# Remodelling a helical minibinder against an SRPBCC family protein

A histidine lies among the aromatic and aliphatic side chains of a site built from strands and bordered by polar loops. It belongs to the target, an SRPBCC family protein from Nitrososphaerota, which a 63-residue minibinder faces with two helices and their connecting loop.

Target sequence, possibly one domain of the protein: MSKTVLSHNKNGSFSGMVSQSITINVSVSTLWKEVGNFGGLSDWVLDVKKTEFLSKIKNDVGAARKIMFSDGSTVIEYAVGWKEKEYLSYIATSGLPLDGYHATLSITPKGKSCNLGWSSFLISQDSDKKKFEEFLTFMESFYSKSLETLKENLEKAT

Starting binder: DEEIREFMKVVKRWIQALVKHGASPDQAEIILEDLQEAFRQIGGESKEELIEELKEMIKEIMQ

This is the structural model for those sequences.
């Protein structure tokens, strides 16, 4: 079961965490082919229509992506951590109703299967606690639905 | 070069947001270590100066 943690920051904003995970019955290499494709979010991430690189760097620290959602909204993110077949992490700089967002996708081998974790640290824009809690709940669902799609996609491909 | 300098500016702005909000060190520690490692991995002749600048900003957050 995922956990959401809130704390009240000195300036009146809130910090929180979202964490979801899933077991996917594929090899690390198979999983990383999708997770480590920084520009391939439309294959599995909920409501992503298209992802476009804003950088020459791809699939490594310093890569920048513009994510276009089905509703026409966009998010800009930069990769800040990258360890082949183990994890990647990124920050959002635009497009979320947040003053801070850092997230990690991590792979833990489990015999012939993998555990894929998707976690984030979030900072609200203001002191509206209810609005922030609603956004965290949205993010929990967004992660879990996306992870389920990735599991379905990969386990159906033989 | 220019793409690397832009990345460093983006990371600095994010760390400045952590300082502005007064997020506790316990909550920020893993993220700050991740960002320090990102600075070390990205190339360029100026990276040592930028790493020292980052350390000073982190010290402010961790007080």
């Amino acid at each position: 079961m995922s956990k959401t943690v809130l704390s009240h920051n000195k300036n009146g904003s809130f910090s929180g965490m979202v964490s979801q995970s899933i077991t996917i019955n594929v090899s690390v290499s198979t999983l990383w082919k999708e997770v480590g494709n920084f520009g391939g979010l439309s294959d599995w991430v909920l409501d992503v229509k298209k992802t476009e690189f804003l950088s020459k760097i791809k699939n490594d620290v310093g890569a920048a992506r513009k994510i276009m959602f089905s509703d026409g909204s966009t998010v800009i993110e930069y990769a800040v951590g990258w360890k082949e077949k183990e994890y990647l992490s990124y920050i959002a700089t635009s497009g979320l109703p947040l003053d801070g967002y850092h997230a990690t996708l991590s792979i833990t081998p489990k015999g012939k299967s993998c555990n894929l974790g998707w976690s984030s640290f979030l900072i609200s824009q203001d002191s509206d606690k209810k609005k922030f809690e609603e956004f965290l709940t949205f993010m929990e669902s967004f992660y879990s639905k996306s992870l389920e799609t990735l599991k379905e996609n990969l386990e159906k491909a033989t | 070069d220019e793409e690397i300098r832009e990345f460093m500016k983006v990371v600095k702005r994010w760390i400045q947001a952590l300082v502005k909000h007064g997020a506790s060190p316990d909550q920020a520690e893993i993220i700050l270590e991740d960002l320090q490692e990102a600075f070390r991995q990205i190339g360029g002749e100026s990276k040592e100066e930028l790493i020292e600048e980052l350390k000073e900003m982190i010290k402010e957050i961790m007080q």

Every structure and binding effect here is computed, not measured. Each mutant is made from, and compared with, the best binder so far, called the template.

## H21N

What follows from exchanging histidine for asparagine at the end of the first helix?

Prediction: The mutant is a poorer predicted binder. His21 hydrogen-bonds to target Asn11, Ser13 and Asp99, and pairs its backbone with target Lys10. The smaller Asn21 keeps the first two bonds but loses the others, which probably loosens this end of the interface.

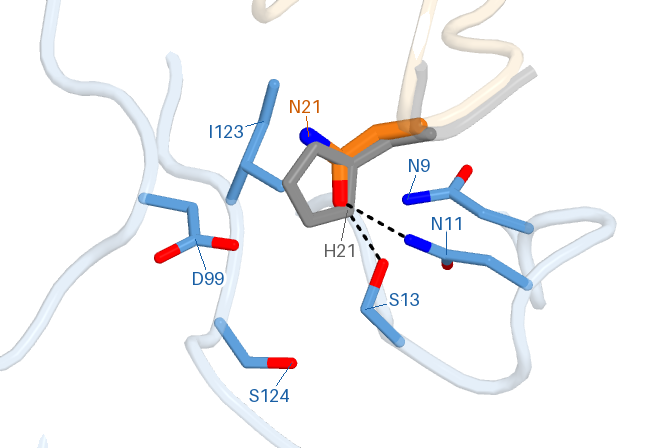
H21N near target Asn11, Ser13 and Asp99, with the old side chain gray, the new one orange and target residues blue. Only one of the repeated predictions is pictured each time, with dashes for its possible hydrogen bonds; the text goes by what most predictions agree on, which may be fewer bonds.

## E3V, F7I, L18R and I31Q

How do four replacements across both helices fare?

Prediction: The predicted loss is large, and no reliable binding pose emerges. In the template, Glu3 bonds to the backbone of target Lys56 and Ile57, Phe7 covers target Val61, Tyr78 and Val80, and Leu18 and Ile31 lie by target Phe121. Shrinking Phe7 or making the last two polar could each spoil nonpolar packing.

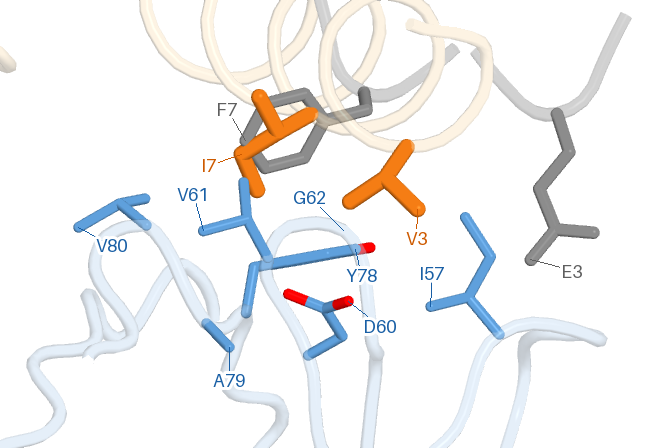
F7I and E3V with target Ile57, Val61, Tyr78 and Val80.

## V10I, I31L, D34A and I42L

What happens when three aliphatic exchanges accompany the removal of an acid?

Prediction: This mutant is far inferior by the score, with no dependable placement. Alanine cannot make Asp34's hydrogen bonds to target Ser89 and His102. The other replacements preserve hydrophobicity but alter shape, so they may also contribute.

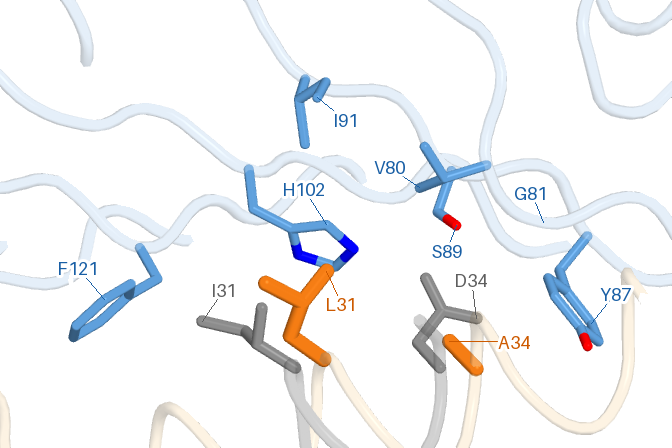
D34A and I31L with target Ser89, His102 and Phe121.

## H21Y and D34Q

What do longer side chains do at these polar positions?

Prediction: They give a much poorer predicted binder, whose position is uncertain. Tyrosine may be too bulky for His21's place among target Asn11, Ser13 and Asp99, while glutamine changes both the reach and the charge of Asp34.

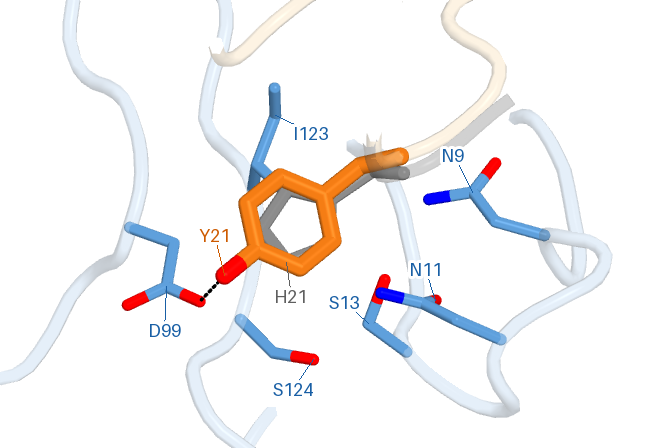
H21Y with target Asn11, Ser13, Asp99 and Ile123.

## A23V

What is the effect of two extra methyl groups in the loop?

Prediction: The result is a predicted gain, and A23V enters the template. Ala23 only grazes target Asn9 and Ser15, whereas Val23 rests against target Phe121 and Ile123. Covering these nonpolar side chains is the likely benefit.

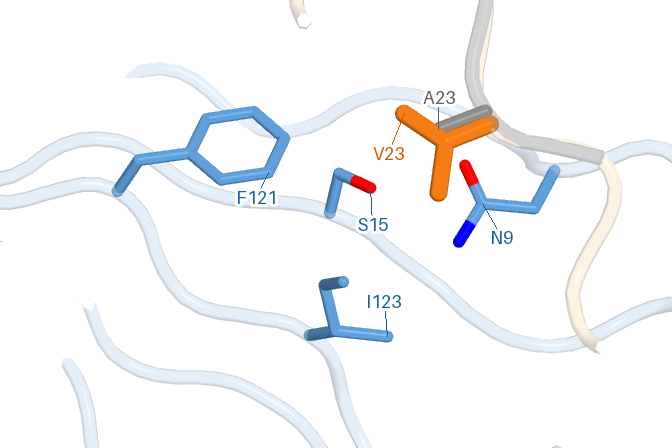
A23V with target Asn9, Ser15, Phe121 and Ile123.

## V10L, A17I, I31D and I42E

How do two larger hydrophobic residues and two new acids combine?

Prediction: They produce a large predicted loss. Leu10 still meets target Tyr78, and Ile17 adds little contact. Asp31 gives up the packing against target His102 and Phe121, while Glu42 brings negative charge close to target Asp60. Lost packing and repulsion are plausible causes.

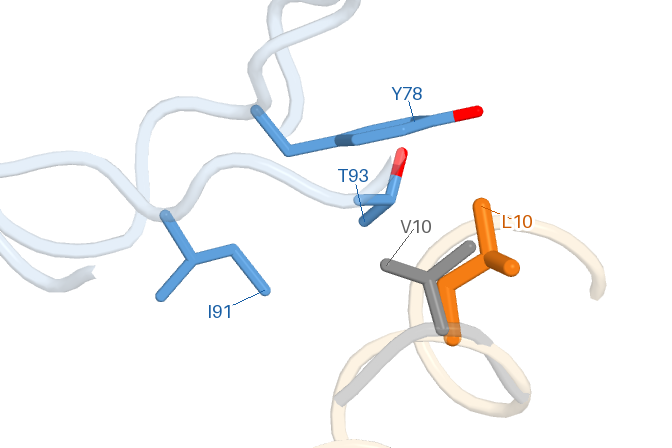
V10L with target Tyr78, Ile91 and Thr93.

## W14F, H21N, S24P and I42R

How does Asn21 fare alongside replacements in both helices and the loop?

Prediction: The mutant is superior by the score, and all four replacements are carried forward. Where Ile42 simply touches target Val61, Arg42 also bonds to its backbone and forms a salt bridge with target Asp60. Pro24 gains contact with target Ser7. Phe14 keeps tryptophan's packing on target Ile91 and His102 but cannot donate its hydrogen bond to the target Tyr101 backbone. Asn21 now retains the bond to target Asp99, suggesting that its effect depends on context. No single replacement can be credited.

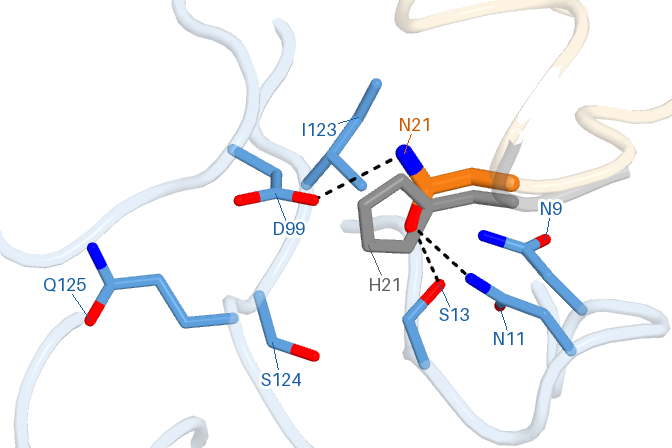
H21N with target Asn11, Ser13, Asp99 and Ile123.

## V10A

What does trimming this first-helix valine do?

Prediction: The score is essentially unchanged, so Val10 stays. Valine touches target Tyr78, Ile91 and Thr93, and alanine only Tyr78. The other two contacts apparently contribute little.

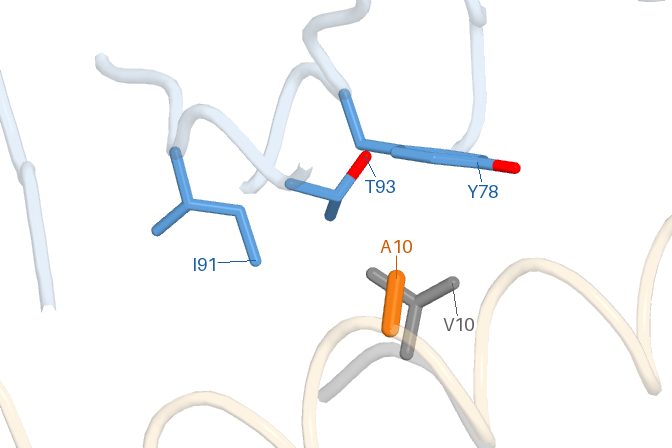
V10A with target Tyr78, Ile91 and Thr93.

## E3N, E6D, N21Y and L35Y

What comes of two shorter side chains and two tyrosines?

Prediction: Predicted binding is far poorer, and the model finds no convincing complex. Tyr21 again may crowd the polar site around target Asn11. Tyr35 puts a larger ring with a hydroxyl where leucine meets target Val80, and the shortened residues could matter too.

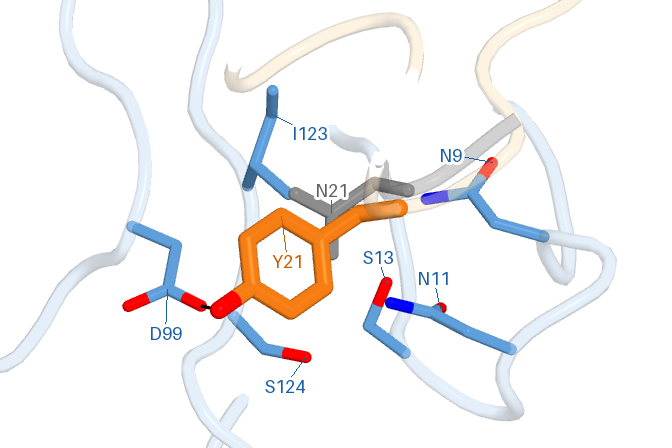
N21Y with target Asn11, Ser13, Asp99 and Ile123.

## V23Q and A38I

How does a polar loop residue work with a bulkier second helix?

Prediction: The pair is much inferior by the score. Gln23 still meets target Phe121 and Ile123 and adds hydrogen bonds to target Asn9 and Ser15. Position 38 trades target Val80 for Val61 and Gly81. Meanwhile, binder Lys20 and Asn21 both release target Asp99, so the new bonds may come at the expense of more useful ones.

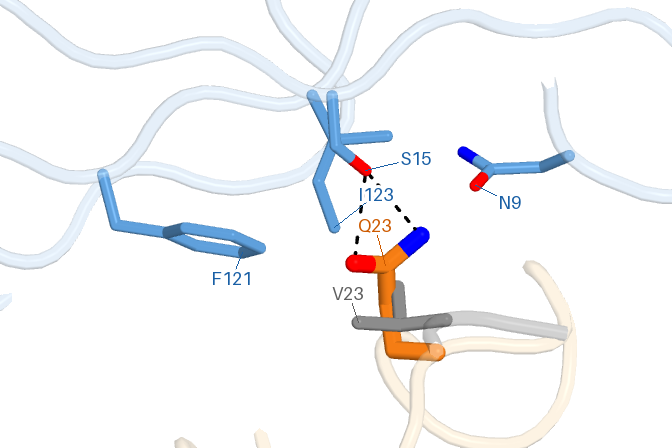
V23Q with target Asn9, Ser15, Phe121 and Ile123.

## E3D, V10F, A17G and K20H

What happens when four positions along the first helix change?

Prediction: A large predicted loss results. The binder shifts, Asp3 leaves the target's Ser55–Ile57 loop, and Phe10 only brushes target Ile91. His20 lacks lysine's salt bridge to target Asp99. The bulky Phe10 may displace the helix, and glycine may destabilize it.

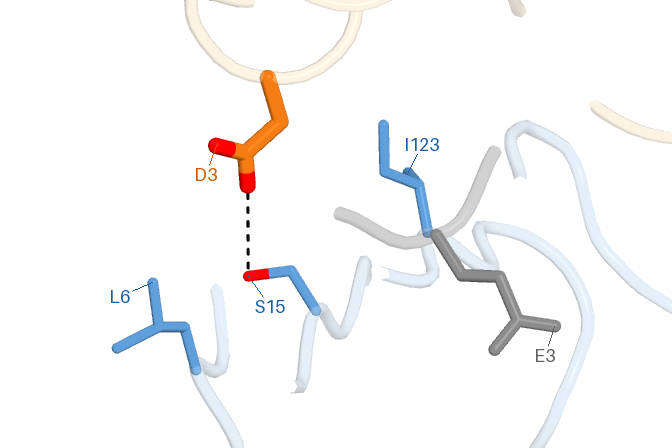
E3D, with the old binder laid onto the new pose and target Leu6, Ser15 and Ile123 drawn.

## Q27D

What does a short acid do early in the second helix?

Prediction: The two designs score about equally, and the template keeps Gln27. Aspartate preserves the bond to target Ser7 and the contact with target Phe121, but loses target Leu6 and Ser15. A new backbone bond between binder Gly22 and target Lys10 may compensate.

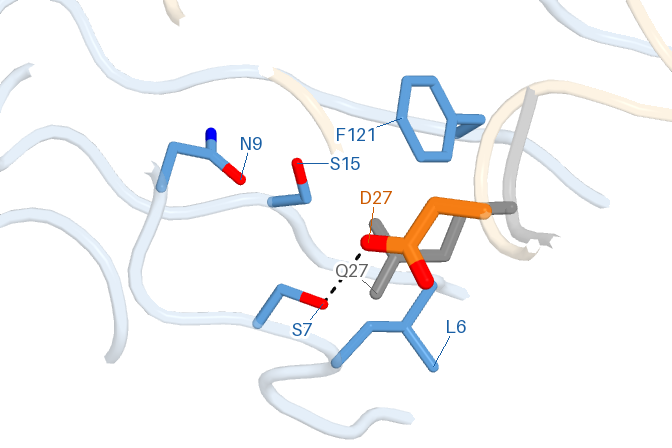
Q27D with target Leu6, Ser7, Ser15 and Phe121.

## N21Q, G22L, V23L and D34L

How do larger residues around the loop combine with leucine at position 34?

Prediction: The mutant is far inferior by the score and has no trustworthy pose. Gln21 may overreach asparagine's partners, and Leu22 restricts a turn where glycine allows unusual backbone angles. Leu34 cannot hydrogen-bond to target Ser89 or His102 as aspartate does.

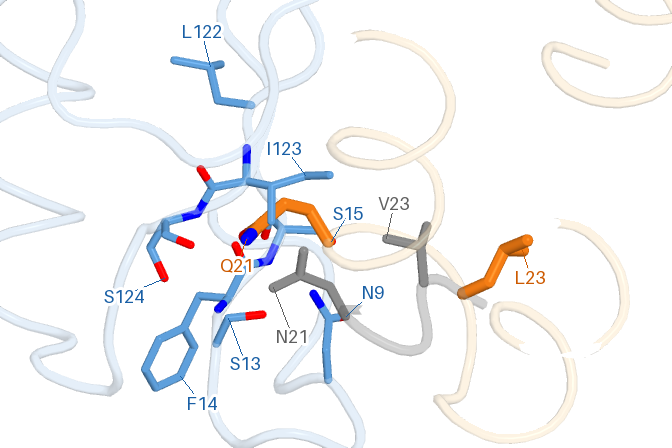
N21Q and V23L, with the mutant laid onto the earlier design's pose near target Asn9, Ser13 and Ile123.

## E3D and G43F

What follows from shortening the acid and replacing a second-helix glycine?

Prediction: The predicted gain is large, and both replacements join the template. Gly43 has no lasting target contact, whereas Phe43 lies against target Val61. Asp3 keeps glutamate's bonds to the backbone of target Lys56 and Ile57. Binder Ile4, Glu6 and Leu18 also gain packing, although Val23 loses target Phe121. Added nonpolar contact is a likely reason, but neither replacement is tested alone.

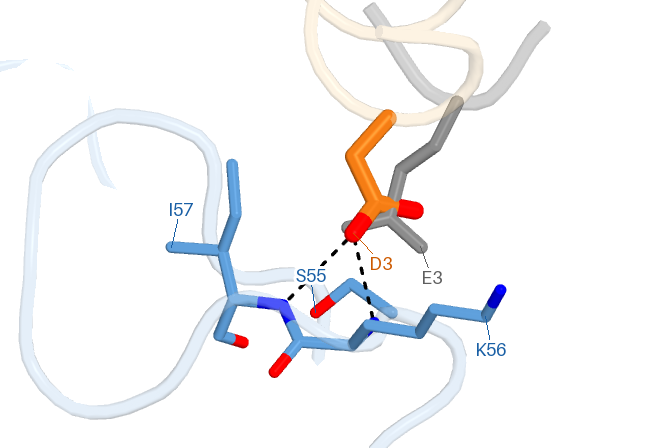
E3D with target Ser55, Lys56 and Ile57.

## I4V, V10M, N21D and V23L

How do three hydrophobic exchanges fare with an acid at position 21?

Prediction: They yield a much poorer predicted binder that cannot be placed reliably. Asp21 lacks asparagine's side-chain hydrogen-bond donor and could repel target Asp99. The other replacements may disturb packing on target Ile57, Tyr78 and Ile123.

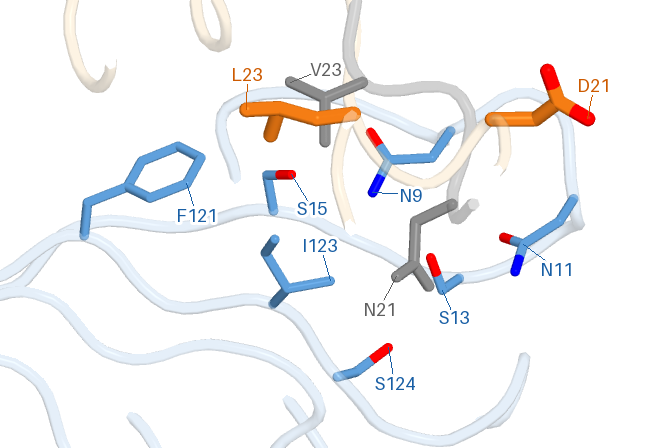
N21D and V23L, with the mutant laid onto the earlier design's pose near target Asn11, Ser13 and Ile123.

## R5L, V10A, K20R and Q41E

What is the net effect of these four helical replacements?

Prediction: There is no appreciable change by the score, so none is kept. Position 5 stays clear of the target, and Ala10 again holds only target Tyr78. Arg20 preserves the salt bridge to target Asp99, and Glu41 the hydrogen bond to target Tyr87, which may explain the tolerance.

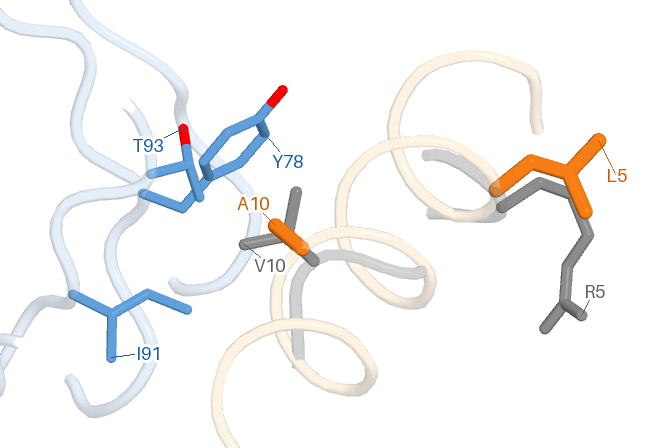
V10A and R5L, with target Tyr78, Ile91 and Thr93.

## K20E and F43M

What happens when a charge is reversed and a ring becomes a flexible chain?

Prediction: Together they cause a large predicted loss. Glu20 cannot pair with the likewise negative target Asp99, and Met43 fails to hold target Val61 as phenylalanine does. Either loss could be responsible.

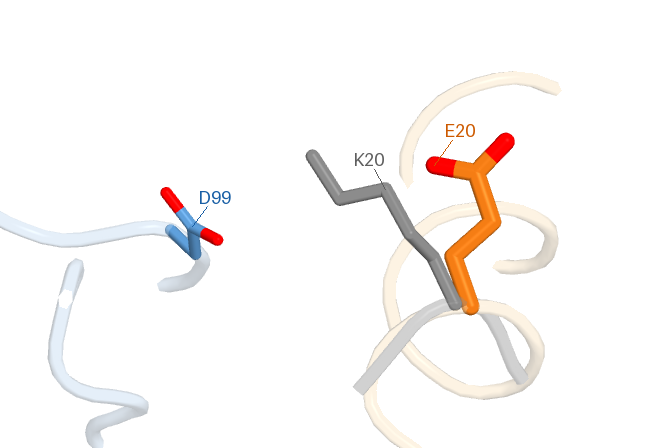
K20E with target Asp99.

## K20W and G22A

How do tryptophan and alanine fare where the first helix turns?

Prediction: The mutant is much inferior by the score. Trp20 bonds through its backbone to target Asn11 but forfeits the Asp99 salt bridge. Position 22 loses its backbone bond to target Lys10, and binder Asn21 loses those to target Lys10 and Asn11. The missing charge or a reshaped turn could explain the result.

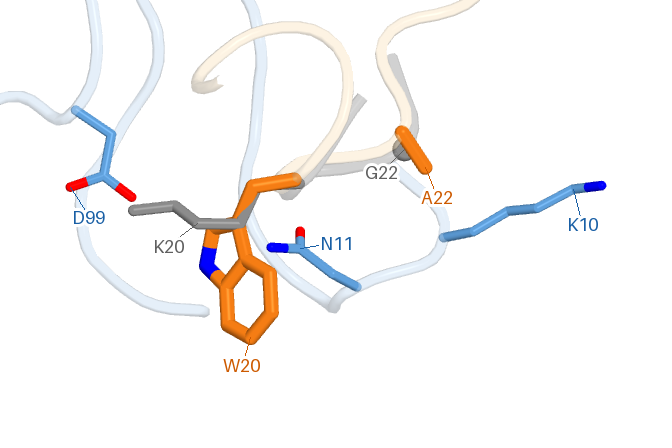
G22A and K20W with target Lys10, Asn11 and Asp99.

## What the target wants from a binder

The best design carries E3D, W14F, H21N, A23V, S24P, I42R and G43F. It is a far better predicted binder than the start, with a confidently modelled interface.

Final binder: DEDIREFMKVVKRFIQALVKNGVPPDQAEIILEDLQEAFRQRFGESKEELIEELKEMIKEIMQ

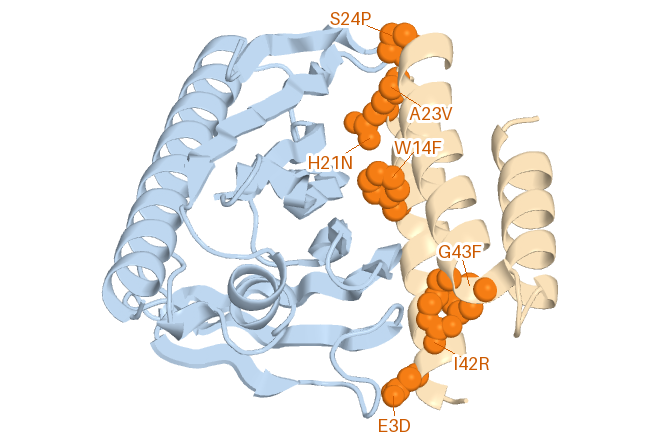
The final complex, with the target pale blue, the binder pale orange and side chains that differ from the start as orange spheres.

The predictions favor nonpolar side chains over the target's strands: binder Phe7 on Tyr78 and Val80, Phe14 on Ile91 and His102, Ile31 on His102, and Val23 on Ile123. Only Val23 is shown to help by itself. Position 10 accepts valine or alanine, and position 27 glutamine or aspartate.

At one edge, they favor a short acid at binder position 3 beside the target's Ser55–Ile57 loop, Arg42 opposite target Asp60, and Phe43 on target Val61. At the other, they favor lysine or arginine at position 20 for target Asp99, a compact hydrogen-bonding residue at 21, and glycine at 22, whose backbone pairs with target Lys10.

The changes to avoid are acids facing target Asp60 or Asp99, bulky residues at binder positions 21 and 22, polar residues at 31, and removal of Asp34. Each appears only in combined replacements, so its individual predicted cost remains an inference.